# Mutating a Minibinder Against a CENP-V/GFA Domain Protein

The target was a CENP-V/GFA domain-containing protein from the leotiomyceta fungi, or possibly one domain of it. Its binding site spanned mainly strands and loops, where aromatic side chains lay among charged ones.

Target sequence: MSTPEQEDIKRTFHGSCHCKFITYTVAIPQSRLDNPRAGRCNCTICLKQGYTGIRLPRSDFHLISLSSFSECKDYRMNPEHNVHKYFCGTCGIHVAAEGSFEWKGETIEFFQFNVVTLEQPQEGLDLSQWKMCYTDGRHNKFENIRDDAPWPGGVL

Starting binder, 77 residues: QSDSGLSAKERLQRAMAEAEKALDNGEEVSDEFIMYVPMEYEDFLWDAEASEEEKERARRRILRIAERFREAKARRQ

The binder's helix 2 ran across target Phe101, Trp103, Arg55, Phe142 and Ile145, flanked by helix 1 at target Trp103 and helix 3 at target Glu143. All structures and outcomes here were computed, not measured. Each round mutated the working design, the best sequence so far.

## Round 1: F33Y/P38A

In helix 2, Phe33 rested against target Trp103, and Pro38 against target Phe142 and Glu143. Adding F33Y/P38A was predicted to tighten binding, and this became the working design. Tyr33 reached target Phe101 and Ile108 as well, while Ala38 kept Phe142. Removing proline may have steadied the helix, although this round could not separate the mutations.

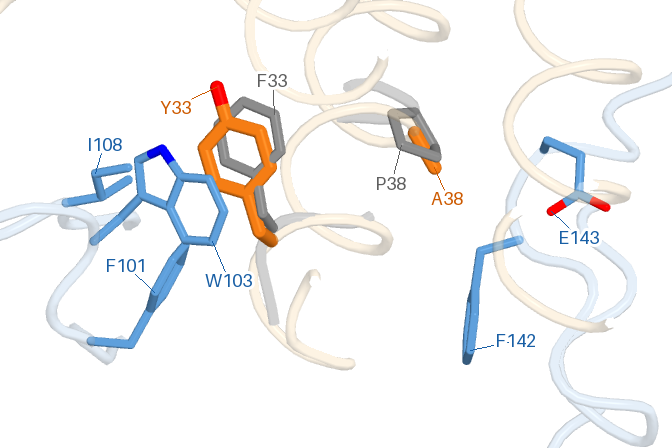
F33Y/P38A beside target Phe101, Trp103, Ile108, Phe142 and Glu143, with old side chains gray, new ones orange and target residues blue. Dashes in these pictures mark polar contacts in a single prediction; the description keeps to bonds found in a majority of the models.

## Round 2: M35F/E40W

On the same helix, Met35 contacted target Phe142, and Glu40 formed a salt bridge with target Arg55. With M35F/E40W applied, predicted binding was reduced, and the pair was dropped. Phe35 still met Phe142, but Trp40 only grazed Arg55. Lost charge pairing or added bulk may have been responsible.

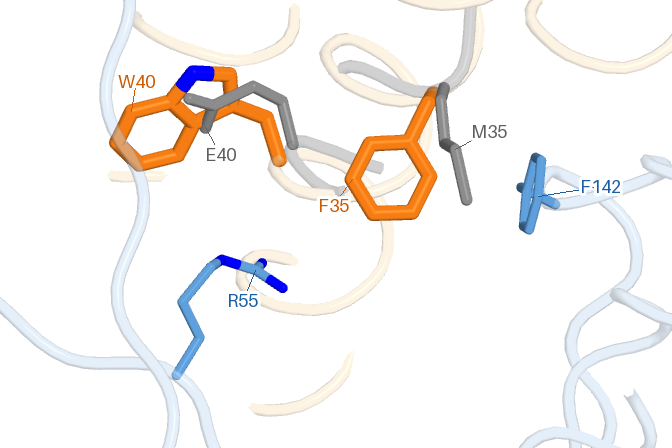
M35F/E40W beside target Arg55 and Phe142.

## Round 3: E28D/E32D

The binder's loop residue Glu28 brushed target Trp103, while Glu32 in helix 2 touched target Phe101 and hydrogen-bonded to His81. Our calculations indicated that E28D/E32D was roughly neutral toward complex formation, so it was not kept. The shorter Asp32 retained only Phe101, suggesting that the hydrogen bond was dispensable.

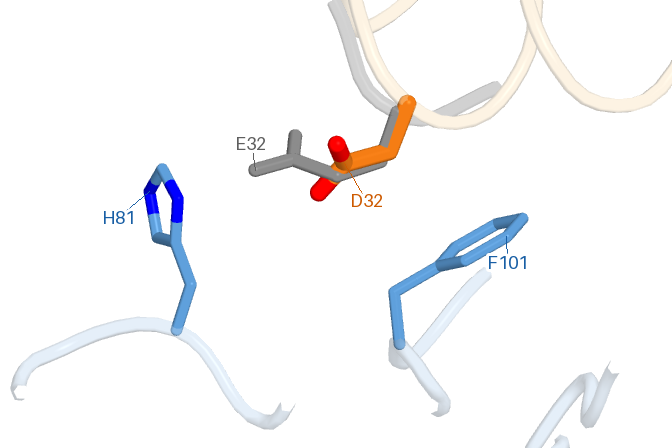
E32D beside target His81 and Phe101.

## Round 4: M39D/W46P

In helix 2, Met39 lay against target Arg55 and Phe110, and Trp46 against target Arg37 and Cys133. Adding M39D/W46P was expected to weaken binding, and it was discarded. Asp39 lost Phe110, and Pro46 met target Arg32 and Asn35 instead. Both mutations removed nonpolar surface, and proline may also have distorted the helix.

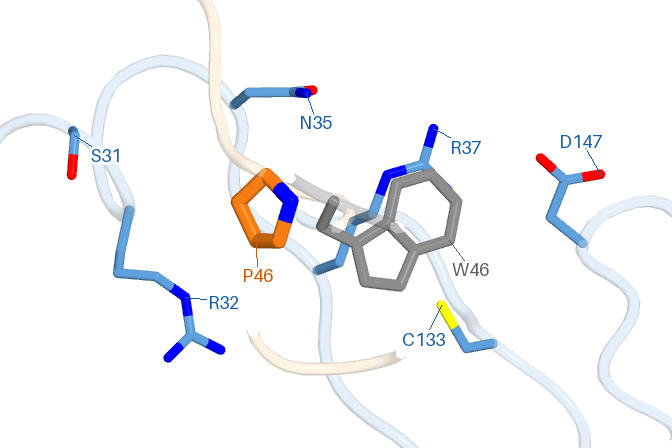
W46P beside target Arg32, Asn35, Arg37 and Cys133.

## Round 5: A22W/R70L

Ala22 in helix 1 touched target Trp103. Arg70 in helix 3 engaged a target loop, hydrogen-bonding to the Asn140 backbone, lying along Lys141 and pairing with Glu143. With A22W/R70L applied, predicted binding was greatly reduced, and the pair was rejected. The binder could not be placed reliably, so either crowding by tryptophan or the loss of arginine's polar bonds remained plausible.

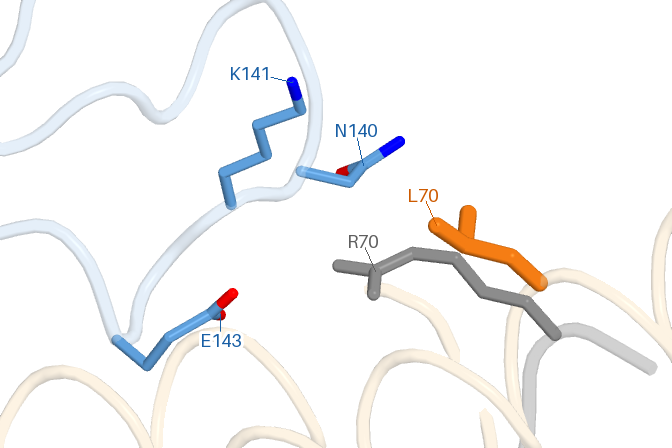
R70L beside target Asn140, Lys141 and Glu143.

## Round 6: S2N/Y33F

Ser2, near the binder's amino terminus, had no stable partner, whereas Tyr33 contacted target Phe101, Trp103 and Ile108. Our calculations indicated that S2N/Y33F was essentially neutral, and the working design stood. Phe33 kept the same partners. The hydroxyl therefore seemed unnecessary, pointing to P38A as the likelier source of the first round's gain.

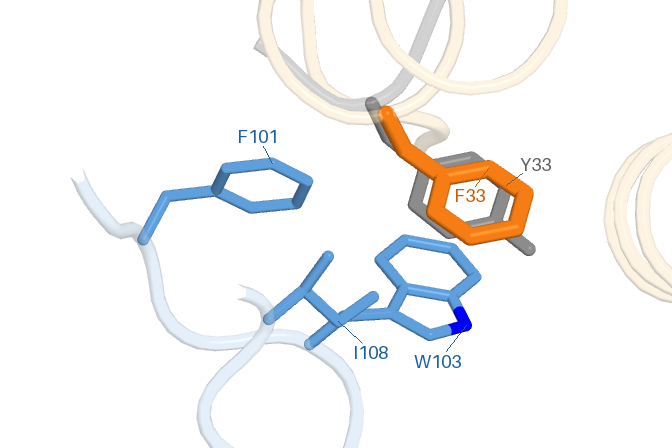
Y33F beside target Phe101, Trp103 and Ile108.

## Round 7: S30L/R70K

Ser30, in a binder loop, skimmed target Trp103, while Arg70 held target Asn140, Lys141 and Glu143. Adding S30L/R70K was predicted to make binding much weaker, and it was discarded. Neither new residue held a contact, and the binder shifted. Together with round 5, this suggested a need for arginine's branched hydrogen-bonding group beyond charge alone, though neither round isolated it.

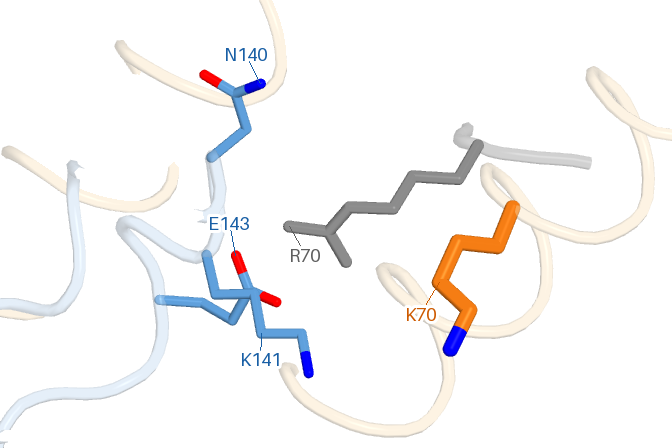
R70K beside target Asn140, Lys141 and Glu143.

## Round 8: E18R/E32K

Glu18 in helix 1 lay at the edge of target Trp103 and Lys104, and Glu32 met target His81 and Phe101. With E18R/E32K applied, predicted binding was maintained, and the working design stayed. Arg18 contacted Trp103 and paired with target Glu106, while Lys32 still touched His81 and Phe101. These positions apparently tolerated either charge.

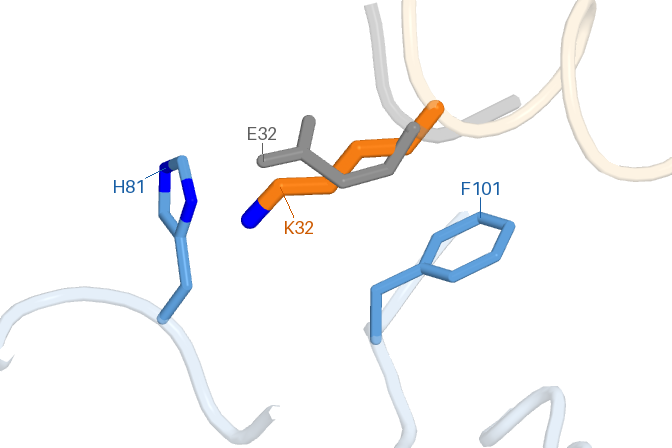
E32K beside target His81 and Phe101.

## Round 9: D43Q/W46R

In helix 2, Asp43 paired with target Arg55, and Trp46 covered target Arg37 and Cys133. Our calculations indicated that D43Q/W46R was about neutral, so it was set aside. Gln43 hydrogen-bonded to target Arg32, and Arg46 formed a salt bridge with target Asp147. These gains may have offset repulsion from Arg37 and the lost bridges to Arg55.

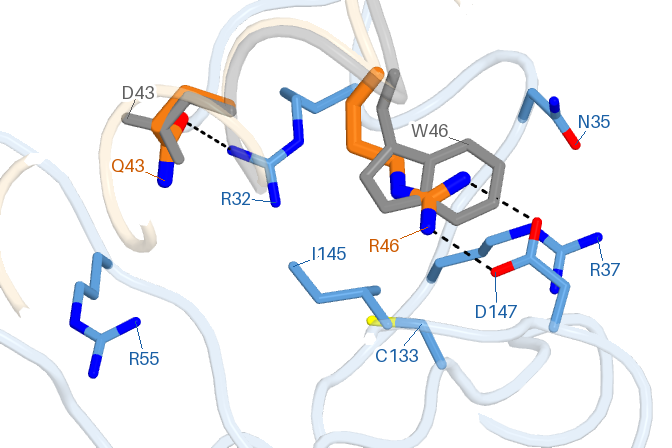
D43Q/W46R beside target Arg32, Arg37, Arg55 and Asp147.

## Round 10: E40K/L45V

Also in helix 2, Glu40 paired with target Arg55, and Leu45 leaned on target Ile145. Adding E40K/L45V was expected to weaken binding, and it was dropped. Neither replacement held a contact. Lysine was probably repelled by Arg55, and valine may have been too short to reach Ile145.

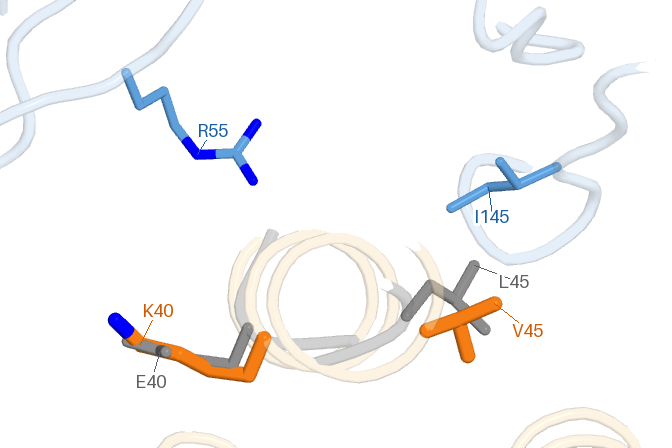
E40K/L45V beside target Arg55 and Ile145.

## Round 11: Q1D/V29W

The binder's terminal Gln1 had no regular partner, while its loop residue Val29 touched target Trp103. With Q1D/V29W applied, modelled binding was reduced, and the pair was rejected. Neither new residue engaged the target, and the binder moved, parting its Ala22 from Trp103. Tryptophan was perhaps too large for valine's place.

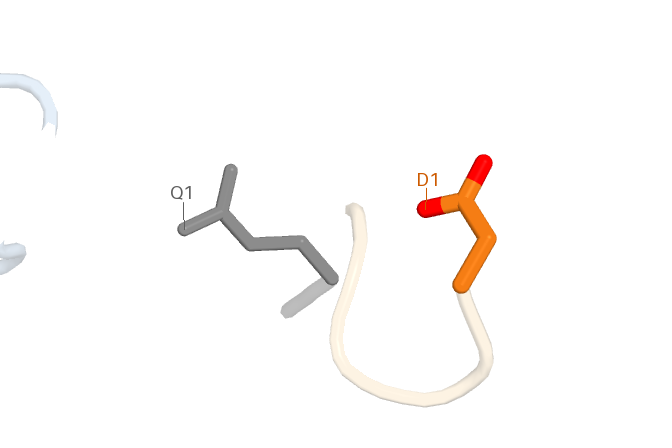
Q1D, with the old binder laid onto the new pose and no target residue near enough to draw.

## Round 12: Q1H/Y36M

Gln1 was unengaged, whereas Tyr36 in helix 2 sat against target Phe101 and Ile108. Our calculations indicated that Q1H/Y36M disfavored complex formation, so it was not kept. Met36 retained both partners and His1 reached Ile108, leaving the decline unexplained by contacts. A flat ring may fit this surface better than a flexible chain.

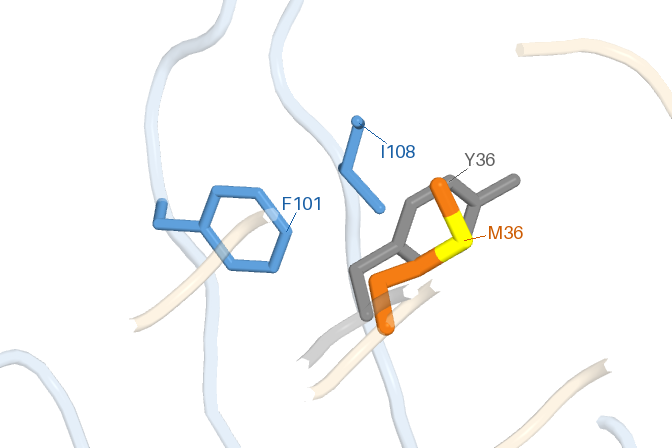
Y36M beside target Phe101 and Ile108.

## Round 13: I34F/L63H

Ile34 in helix 2 made no lasting contact, and Leu63 in helix 3 only grazed target Glu143 and Asn144. Adding I34F/L63H was predicted to tighten binding, and both mutations joined the working design. Both new rings lay against Glu143, and His63 hydrogen-bonded to Asn144, as a leucine side chain cannot. Fuller coverage of this polar loop probably helped, though neither mutation was tested alone.

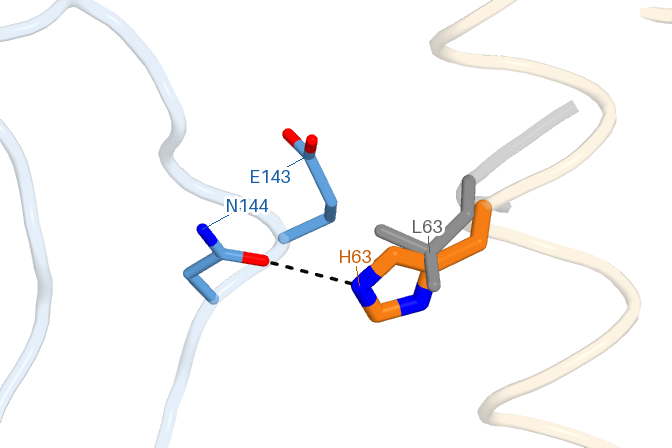
L63H beside target Glu143 and Asn144.

## Round 14: E49R/S51T

In the loop after helix 2, Glu49 brushed target Pro4 and Ser51 had no consistent partner. With E49R/S51T applied, predicted binding was maintained, and the working design stood. Arg49 touched target Ser31 and paired with Asp8, while Thr51 stayed free. A salt bridge at the rim, probably exposed to water, seemed to add little.

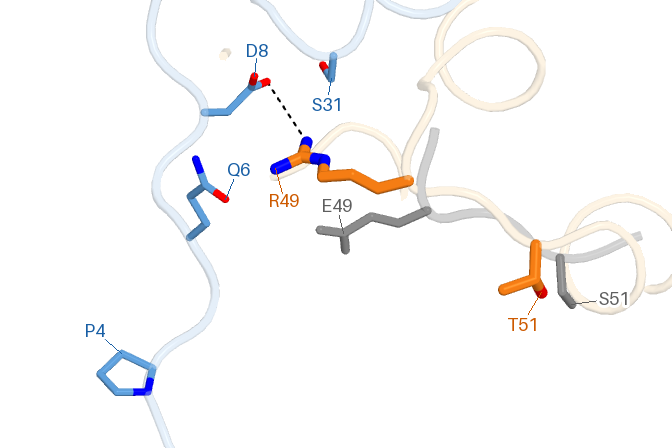
E49R/S51T beside target Pro4, Gln6, Asp8 and Ser31.

## Round 15: F34K/E49V

Binder Phe34 rested on target Glu143, and Glu49 skimmed target Pro4. Our calculations indicated that F34K/E49V disfavored complex formation, and it was discarded. Neither replacement held a contact, and binder Arg70 lost target Asn140 and Lys141. The ring at position 34 may have helped seat that target loop.

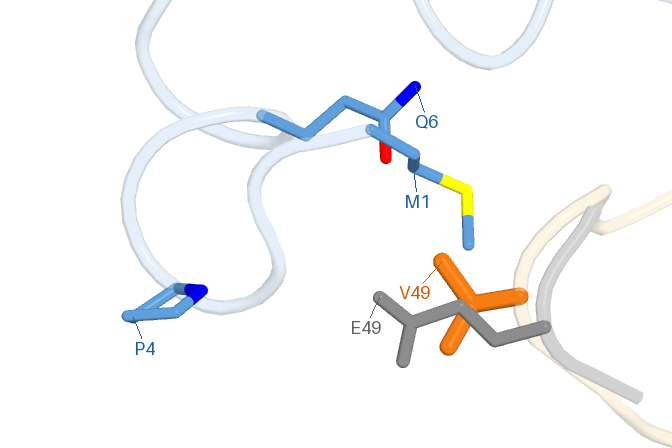
E49V beside target Met1, Pro4 and Gln6.

## Round 16: A22V/Y41F

Ala22 in helix 1 touched target Trp103, and Tyr41 in helix 2 met target Glu143 and Ile145. Adding A22V/Y41F was expected to make little difference to binding, and it was not adopted. Both residues kept their partners, suggesting that valine fitted and the hydroxyl was expendable.

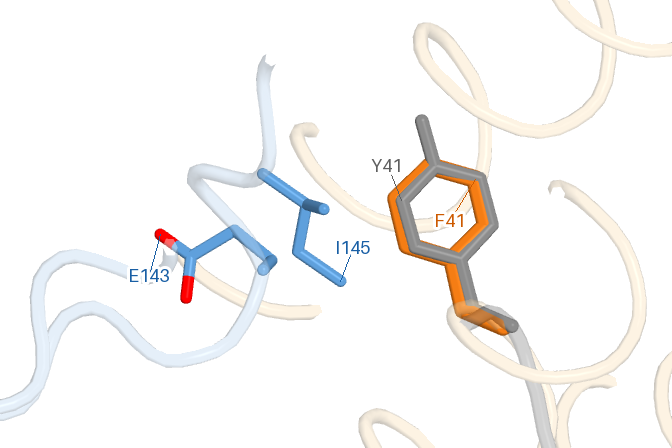
Y41F beside target Glu143 and Ile145.

## The final design

The best design carried F33Y/I34F/P38A/L63H. It was predicted to bind far better than the start, with a confidently modelled interface.

Final sequence: QSDSGLSAKERLQRAMAEAEKALDNGEEVSDEYFMYVAMEYEDFLWDAEASEEEKERARRRIHRIAERFREAKARRQ

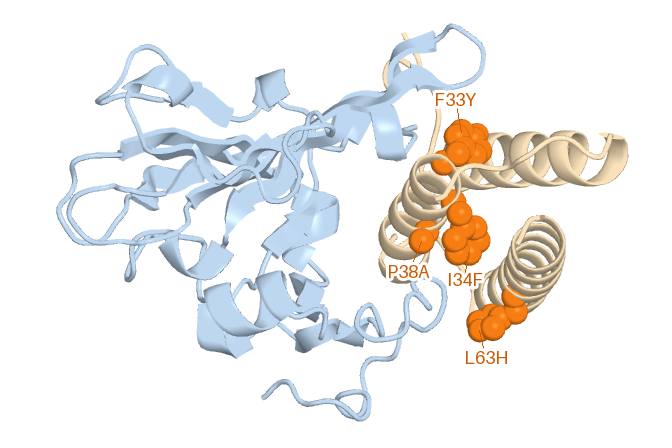
The final complex, with the target pale blue, the binder pale orange and the F33Y/I34F/P38A/L63H side chains as orange spheres.

## What this target wants from a binder

The predictions favored a proline-free helix 2, with aromatic residues at 33 and 36 facing target Phe101 and Ile108. Nonpolar Met35, Ala38, Met39 and Leu45 covered target Phe142, Phe110 and Ile145, and an acid at 40 complemented target Arg55. The target loop from Asn140 to Asn144 was best matched by binder Phe34, His63 and especially Arg70.

Because mutations came in pairs, individual preferences remained inferences. With that caution, the predictions favored keeping binder positions 22 and 29 compact beside target Trp103, and avoiding an acid at 39, lysine at 34 or 40, and replacement of Arg70, even by lysine.